# Changing a nanobody against an XRE family transcriptional regulator

The target is an XRE family transcriptional regulator from Mycobacteriaceae.

Target sequence: MTTTHAPTHAPADFAPIHPGEILLTEFLEPLGITQYRIAKAIGVPARRINEIVHGKRAITADTALRLSRALGLSDMFWVNMQAQYDADIARDHLAARLDAINNMVPINSGD

Starting nanobody, numbered sequentially along the chain: DVQLVESGGGLVQPGGSLRLSCAASESISRSYILAWYRQGPGEQRELVAVIIGEDNSDYADSVKGRFTISRDNAKNMVYLLMSNLRPEDTAVYYCNRIRRGPWGQGTQVTVSS

All structures and binding changes here are computed predictions, not observations.

## Design 1

Before I order the starting binder with valine in place of Ser31 and isoleucine in place of Asn56, should I expect binding to suffer?

No, the prediction is essentially neutral. These changes make CDR1 and CDR2 more hydrophobic, but neither version settles into a reliable pose, so there are no contacts to interpret. The starting sequence remains the parent.

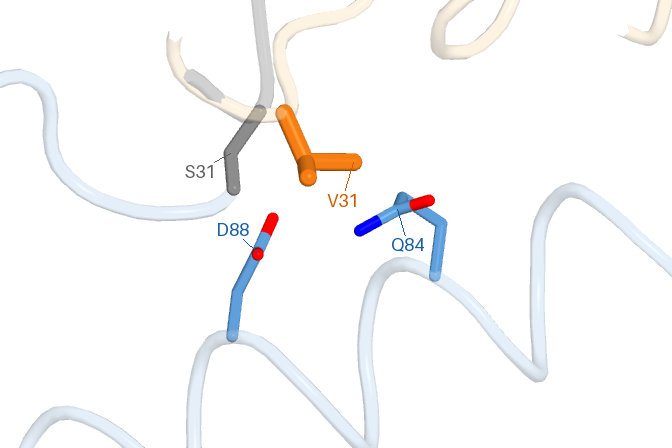
Valine in place of Ser31 near target Gln84 and Asp88, with the old binder overlaid on the new pose, the old side chain gray, the new one orange and target residues blue. Each close-up shows one of several predicted models, with close polar atoms joined by dashes; some don't hold up in repeat predictions, and the text doesn't count them.

## Design 2

What do tryptophan in place of Ile33 and histidine in place of Ile98 do to the interaction?

They are predicted to tighten it, and a credible pose emerges. In CDR1, Trp33 nestles against target Ile22, Glu26, Phe27 and Met81, while His98 in CDR3 meets target Ile17. A broad aromatic ring plausibly suits that mostly hydrophobic patch, though either change could contribute. This becomes the parent.

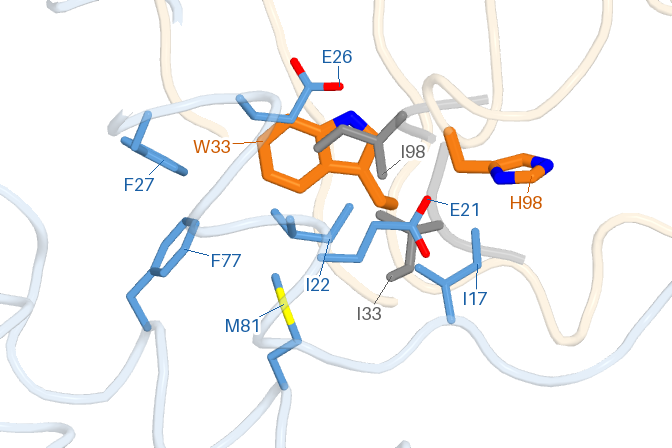
Tryptophan in place of Ile33 and histidine in place of Ile98, with target Ile17, Ile22, Glu26, Phe27 and Met81.

## Design 3

Are threonine in place of Ser27 and lysine in place of Arg97 favourable or unfavourable?

Neither; they look neutral in the prediction. Ser27 only grazes target Phe14, whereas threonine rests against target Asp13. Arg97 brushes target Ile17, whereas lysine lies against both Phe14 and Ile17. The closer packing brings no evident gain, and the parent stays.

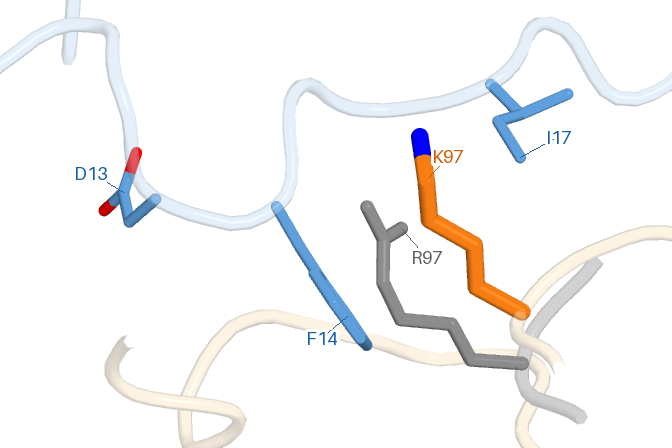
Lysine in place of Arg97, with target Asp13, Phe14 and Ile17.

## Design 4

Is binding lower or higher with leucine in place of Trp33 and tyrosine in place of Arg99?

Lower, as predicted. Of tryptophan's partners on the target, leucine keeps only Ile22, probably because it is too small to span the patch. CDR3 position 99 skims target Thr25 and Glu26 with either side chain. The binder shifts, and its Asp58 gains hydrogen bonds to target Ser74, but neither change is kept.

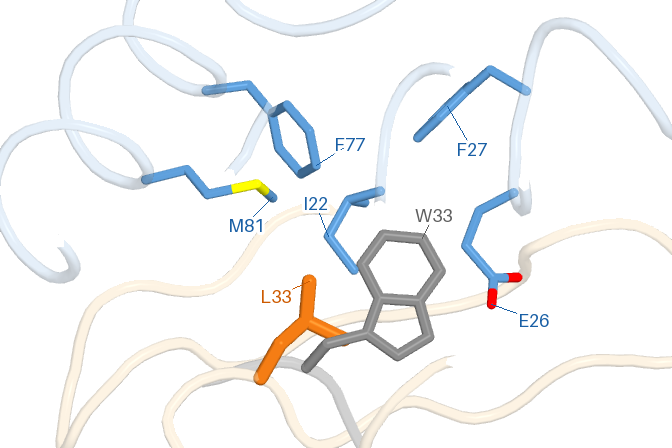
Leucine in place of Trp33, with target Ile22, Glu26, Phe27, Phe77 and Met81.

## Design 5

If I order histidine in place of Arg30 and valine in place of Tyr32, will they hurt binding?

Yes, predicted binding suffers. In the parent's CDR1, Arg30 forms a salt bridge with target Asp92, and Tyr32 leans on target Met81 and Gln84. The replacements are shorter, histidine is mostly uncharged, and the pose becomes uncertain. The parent stays.

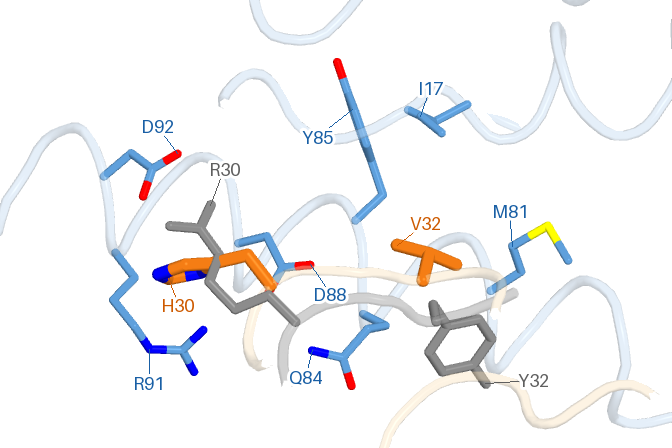
Histidine in place of Arg30 and valine in place of Tyr32, with target Met81, Gln84, Asp88 and Asp92.

## Design 6

What happens to the interaction with lysine in place of Arg30 and serine in place of Tyr32?

Nothing notable; it is predicted to hold. Lys30 gives up the bridge to target Asp92 and just brushes Phe14, while Ser32 only skims target Pro16, Gln84 and Asp88. The pose shifts, bringing binder Ser31 against Phe14, which may compensate. The old contacts therefore seem dispensable, and their loss alone does not explain design 5. The parent stays.

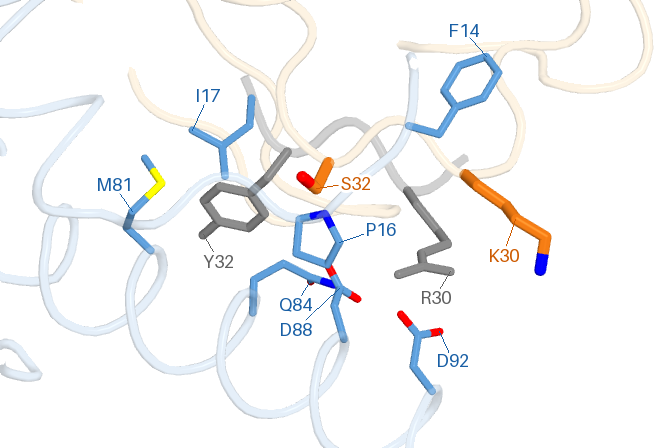
Lysine in place of Arg30 and serine in place of Tyr32, with target Phe14, Pro16, Gln84, Asp88 and Asp92.

## Design 7

Do threonine in place of Arg30 and valine in place of His98 work for or against binding?

Against it, the prediction says. The parent reaches target Asp92 through Arg30 and Ile17 through His98, but with these smaller side chains no dependable pose remains. The blame cannot be divided between the changes, and both are dropped.

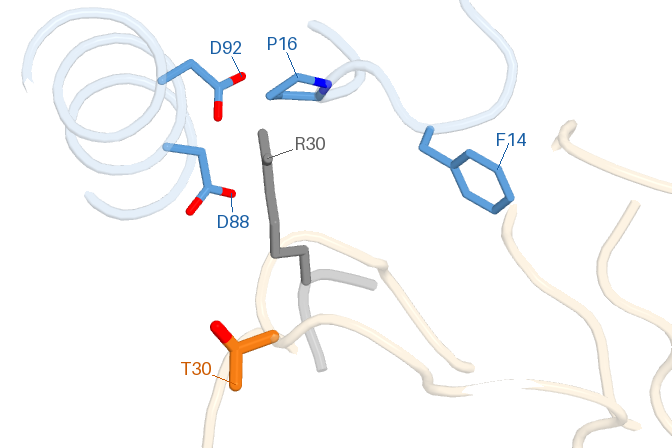
Threonine in place of Arg30, with target Phe14, Pro16, Asp88 and Asp92.

## Design 8

Does binding fall or rise with alanine in place of Ile52 and arginine in place of His98?

It is predicted to rise. Arg98 keeps histidine's contact with target Ile17 and adds a salt bridge to Glu21, as suits a long side chain with a positive tip. In CDR2, Ala52 still touches target Phe77, which binder Trp33 now reaches too. Either change may be responsible, and both enter the new parent.

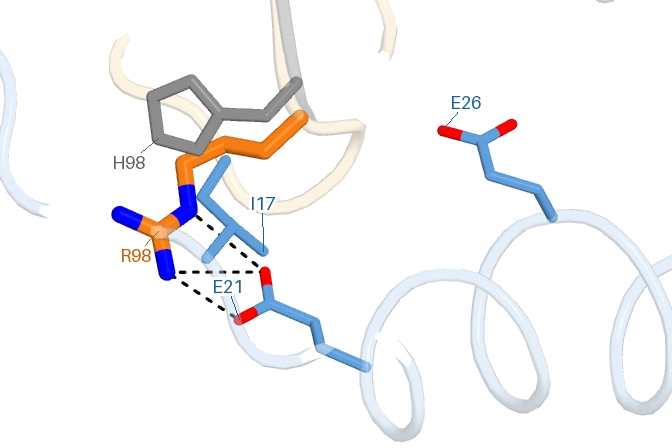
Arginine in place of His98, with target Ile17, Glu21 and Glu26.

## Design 9

Before arginine in place of Ser31 and asparagine in place of Asp58 go on the order sheet, do they harm binding?

No, they are predicted to help greatly. Ser31 hardly reaches target Phe14, but arginine lies along Phe14 and Pro16, hydrogen-bonds to the Phe14 backbone and forms a salt bridge with Asp92. In CDR2, Asn58 meets target Phe77, where aspartate had no lasting contact. Both changes make the binder more positive, which may suit this acidic surface.

As the pose adjusts, binder Glu54 gains a backbone hydrogen bond to target Gln84, while binder Tyr32 leaves target Asn80 and Met81. This becomes the parent.

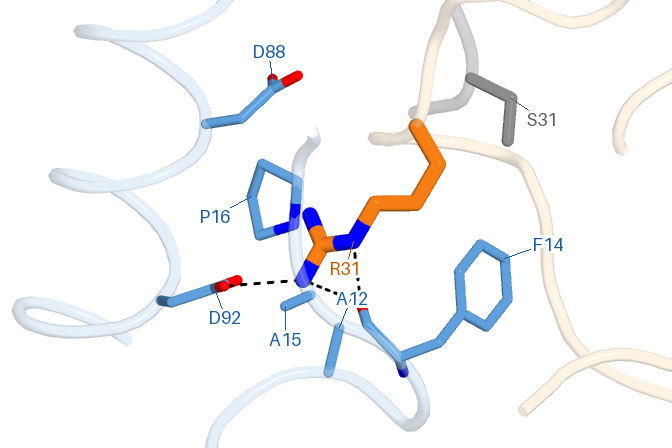
Arginine in place of Ser31, with target Phe14, Pro16, Asp88 and Asp92.

## Design 10

What do serine in place of Arg31 and isoleucine in place of Trp33 do to the interaction?

They loosen it sharply in the prediction. Serine retains only a glancing touch on target Phe14, without the hydrogen bond or the bridge to Asp92. Isoleucine keeps target Ile22 and Met81 but loses Glu26 and Phe27. In the shifted pose, binder Arg30 pairs with target Asp88, apparently too little to compensate. The parent stays.

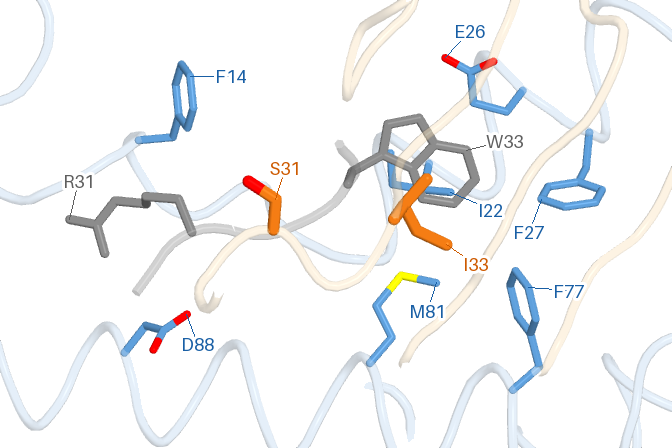
Serine in place of Arg31 and isoleucine in place of Trp33, with target Phe14, Ile22, Glu26, Phe27 and Met81.

## Design 11

Are isoleucine in place of Trp33 and lysine in place of Arg99 favourable or unfavourable?

Strongly unfavourable, as modelled. In the parent, Trp33 covers its hydrophobic patch, while Arg99 holds target Glu26 by a salt bridge and a backbone hydrogen bond and rests on target Pro30. With both replaced, no trustworthy pose is found, and the changes are discarded.

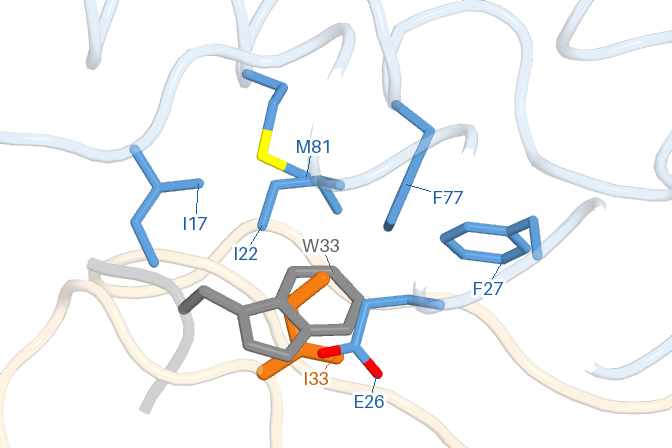
Isoleucine in place of Trp33, with target Ile22, Glu26, Phe27 and Met81.

## Design 12

Is binding lower or higher with isoleucine in place of Arg98 and lysine in place of Arg99?

Much lower, by prediction. The binder adopts a different pose, in which Ile98 trades target Ile17 and Glu21 for Ile22 and Glu26. Lys99 takes over the bridge to Glu21 but abandons Glu26 and Pro30, so a salt bridge elsewhere seems a poor substitute. The parent stays.

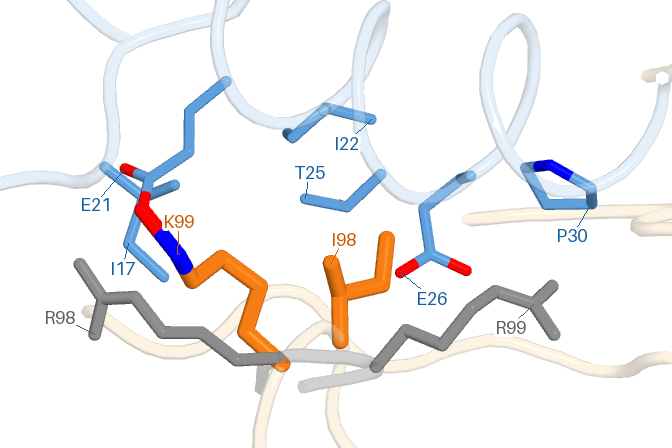
Isoleucine in place of Arg98 and lysine in place of Arg99, with target Ile17, Glu21, Ile22, Glu26 and Pro30.

## Design 13

Would ordering aspartate in place of Tyr32 and lysine in place of Arg99 cost me binding?

Yes, predicted binding suffers badly. Tyrosine rests on target Gln84, whereas aspartate finds no stable partner and may be unwelcome near the target's acidic residues. Lys99 still touches target Glu26, but without arginine's salt bridge, backbone hydrogen bond or reach to Pro30. The pose shifts, and binder Trp33 loses target Phe27. Neither change is kept.

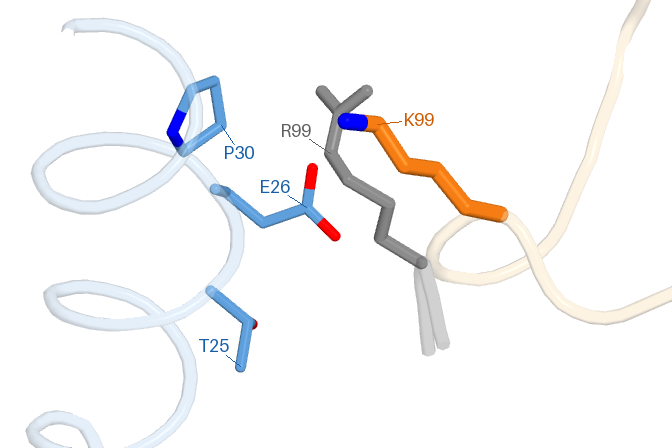
Lysine in place of Arg99, with target Thr25, Glu26 and Pro30.

## Design 14

How do alanine in place of Ser57 and lysine in place of Arg99 affect the interaction?

They are expected to loosen it greatly. CDR2 position 57 goes from no lasting contact to grazing target Phe77. Lys99 keeps the backbone hydrogen bond to target Glu26 but loses the salt bridge and Pro30. Lysine preserves the charge, so arginine's longer reach and broad, flat tip may be what matters. The parent stays.

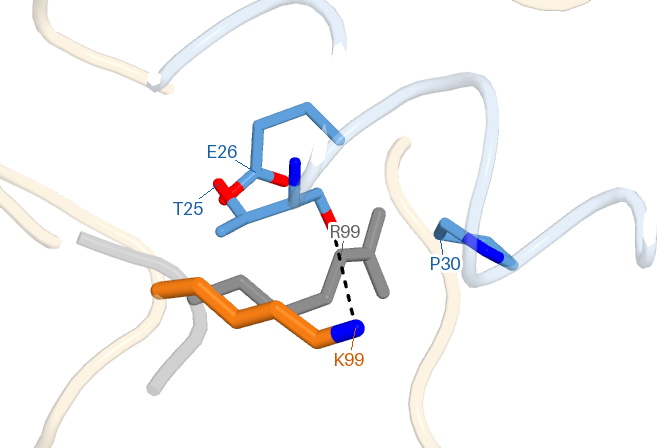
Lysine in place of Arg99, shown beside target Thr25, Glu26 and Pro30.

## Design 15

Do alanine in place of Ser57 and isoleucine in place of Arg98 favour or disfavour binding?

Neither; the prediction is about level. Position 57 stays clear of the target. In a different pose, Ile98 loses the bridge to target Glu21 but lies against Ile17, Ile22 and Glu26, perhaps exchanging charge pairing for packing. Since these changes are tolerated together, Lys99 is the likely culprit in designs 12 and 14. The parent stays.

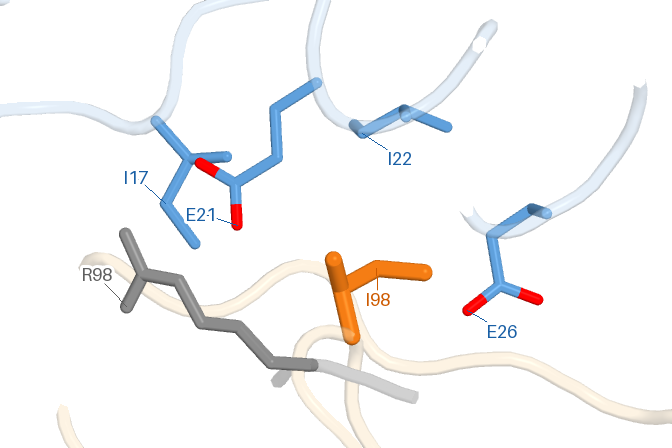
Isoleucine in place of Arg98, with target Ile17, Glu21, Ile22 and Glu26.

## Design 16

Does binding go down or up with isoleucine in place of Trp33 and leucine in place of Arg98?

Far down, in the prediction. Ile33 again misses target Glu26 and Phe27, and Leu98 swaps target Ile17 and Glu21 for Ile22 and Glu26. The pose shifts, letting binder Arg100 pair with Glu21. Because position 98 tolerates a similar side chain in design 15, losing tryptophan is the likelier cause. Both changes are dropped.

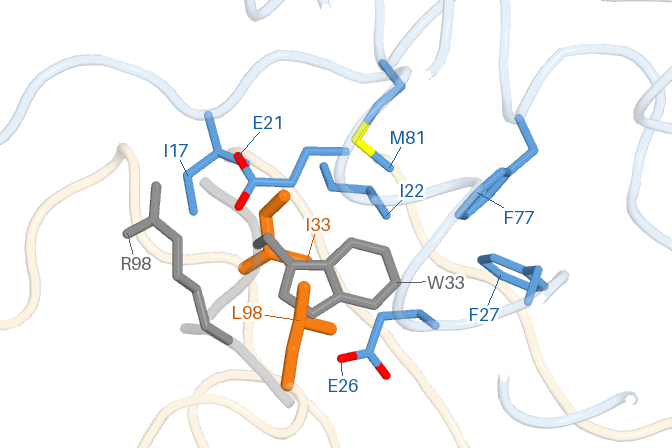
Isoleucine in place of Trp33 and leucine in place of Arg98, with target Ile17, Glu21, Ile22, Glu26, Phe27 and Met81.

## What does this target want from a binder?

Design 9 is the best overall, with a confidently modelled interface and far stronger predicted binding than the start. It carries Arg31, Trp33, Ala52, Asn58 and Arg98.

Final sequence: DVQLVESGGGLVQPGGSLRLSCAASESISRRYWLAWYRQGPGEQRELVAVIAGEDNSNYADSVKGRFTISRDNAKNMVYLLMSNLRPEDTAVYYCNRRRRGPWGQGTQVTVSS

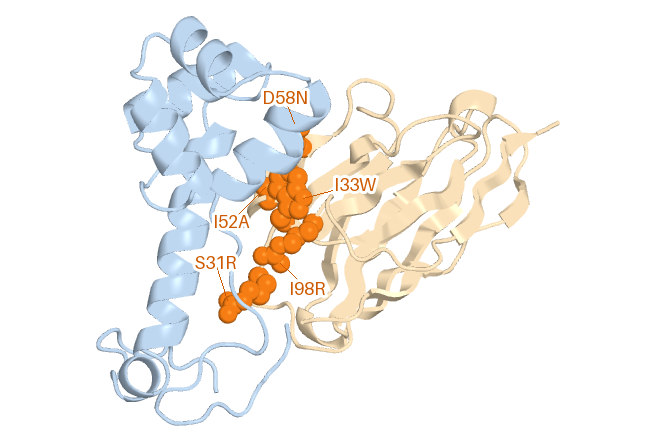
The whole final complex, with the target pale blue, the binder pale orange and side chains that differ from the start as orange spheres.

The predictions favor a large aromatic side chain at binder position 33, covering target Ile22, Glu26, Phe27 and Met81. Around it, they favor arginines that both pack and pair with acids: Arg31 with target Phe14, Pro16 and Asp92, and Arg99 with target Glu26 and Pro30. Arg98 serves target Ile17 and Glu21 similarly, though isoleucine appears tolerable there in another pose. In CDR2, uncharged Ala52, Asn56 and Asn58 gather around target Phe77.

The predictions argue against shrinking Trp33 to leucine or isoleucine and against treating lysine as equivalent to Arg99. More tentatively, they disfavor serine at binder position 31 and aspartate at 32. Every change comes paired with another, so these preferences for individual positions remain inferences.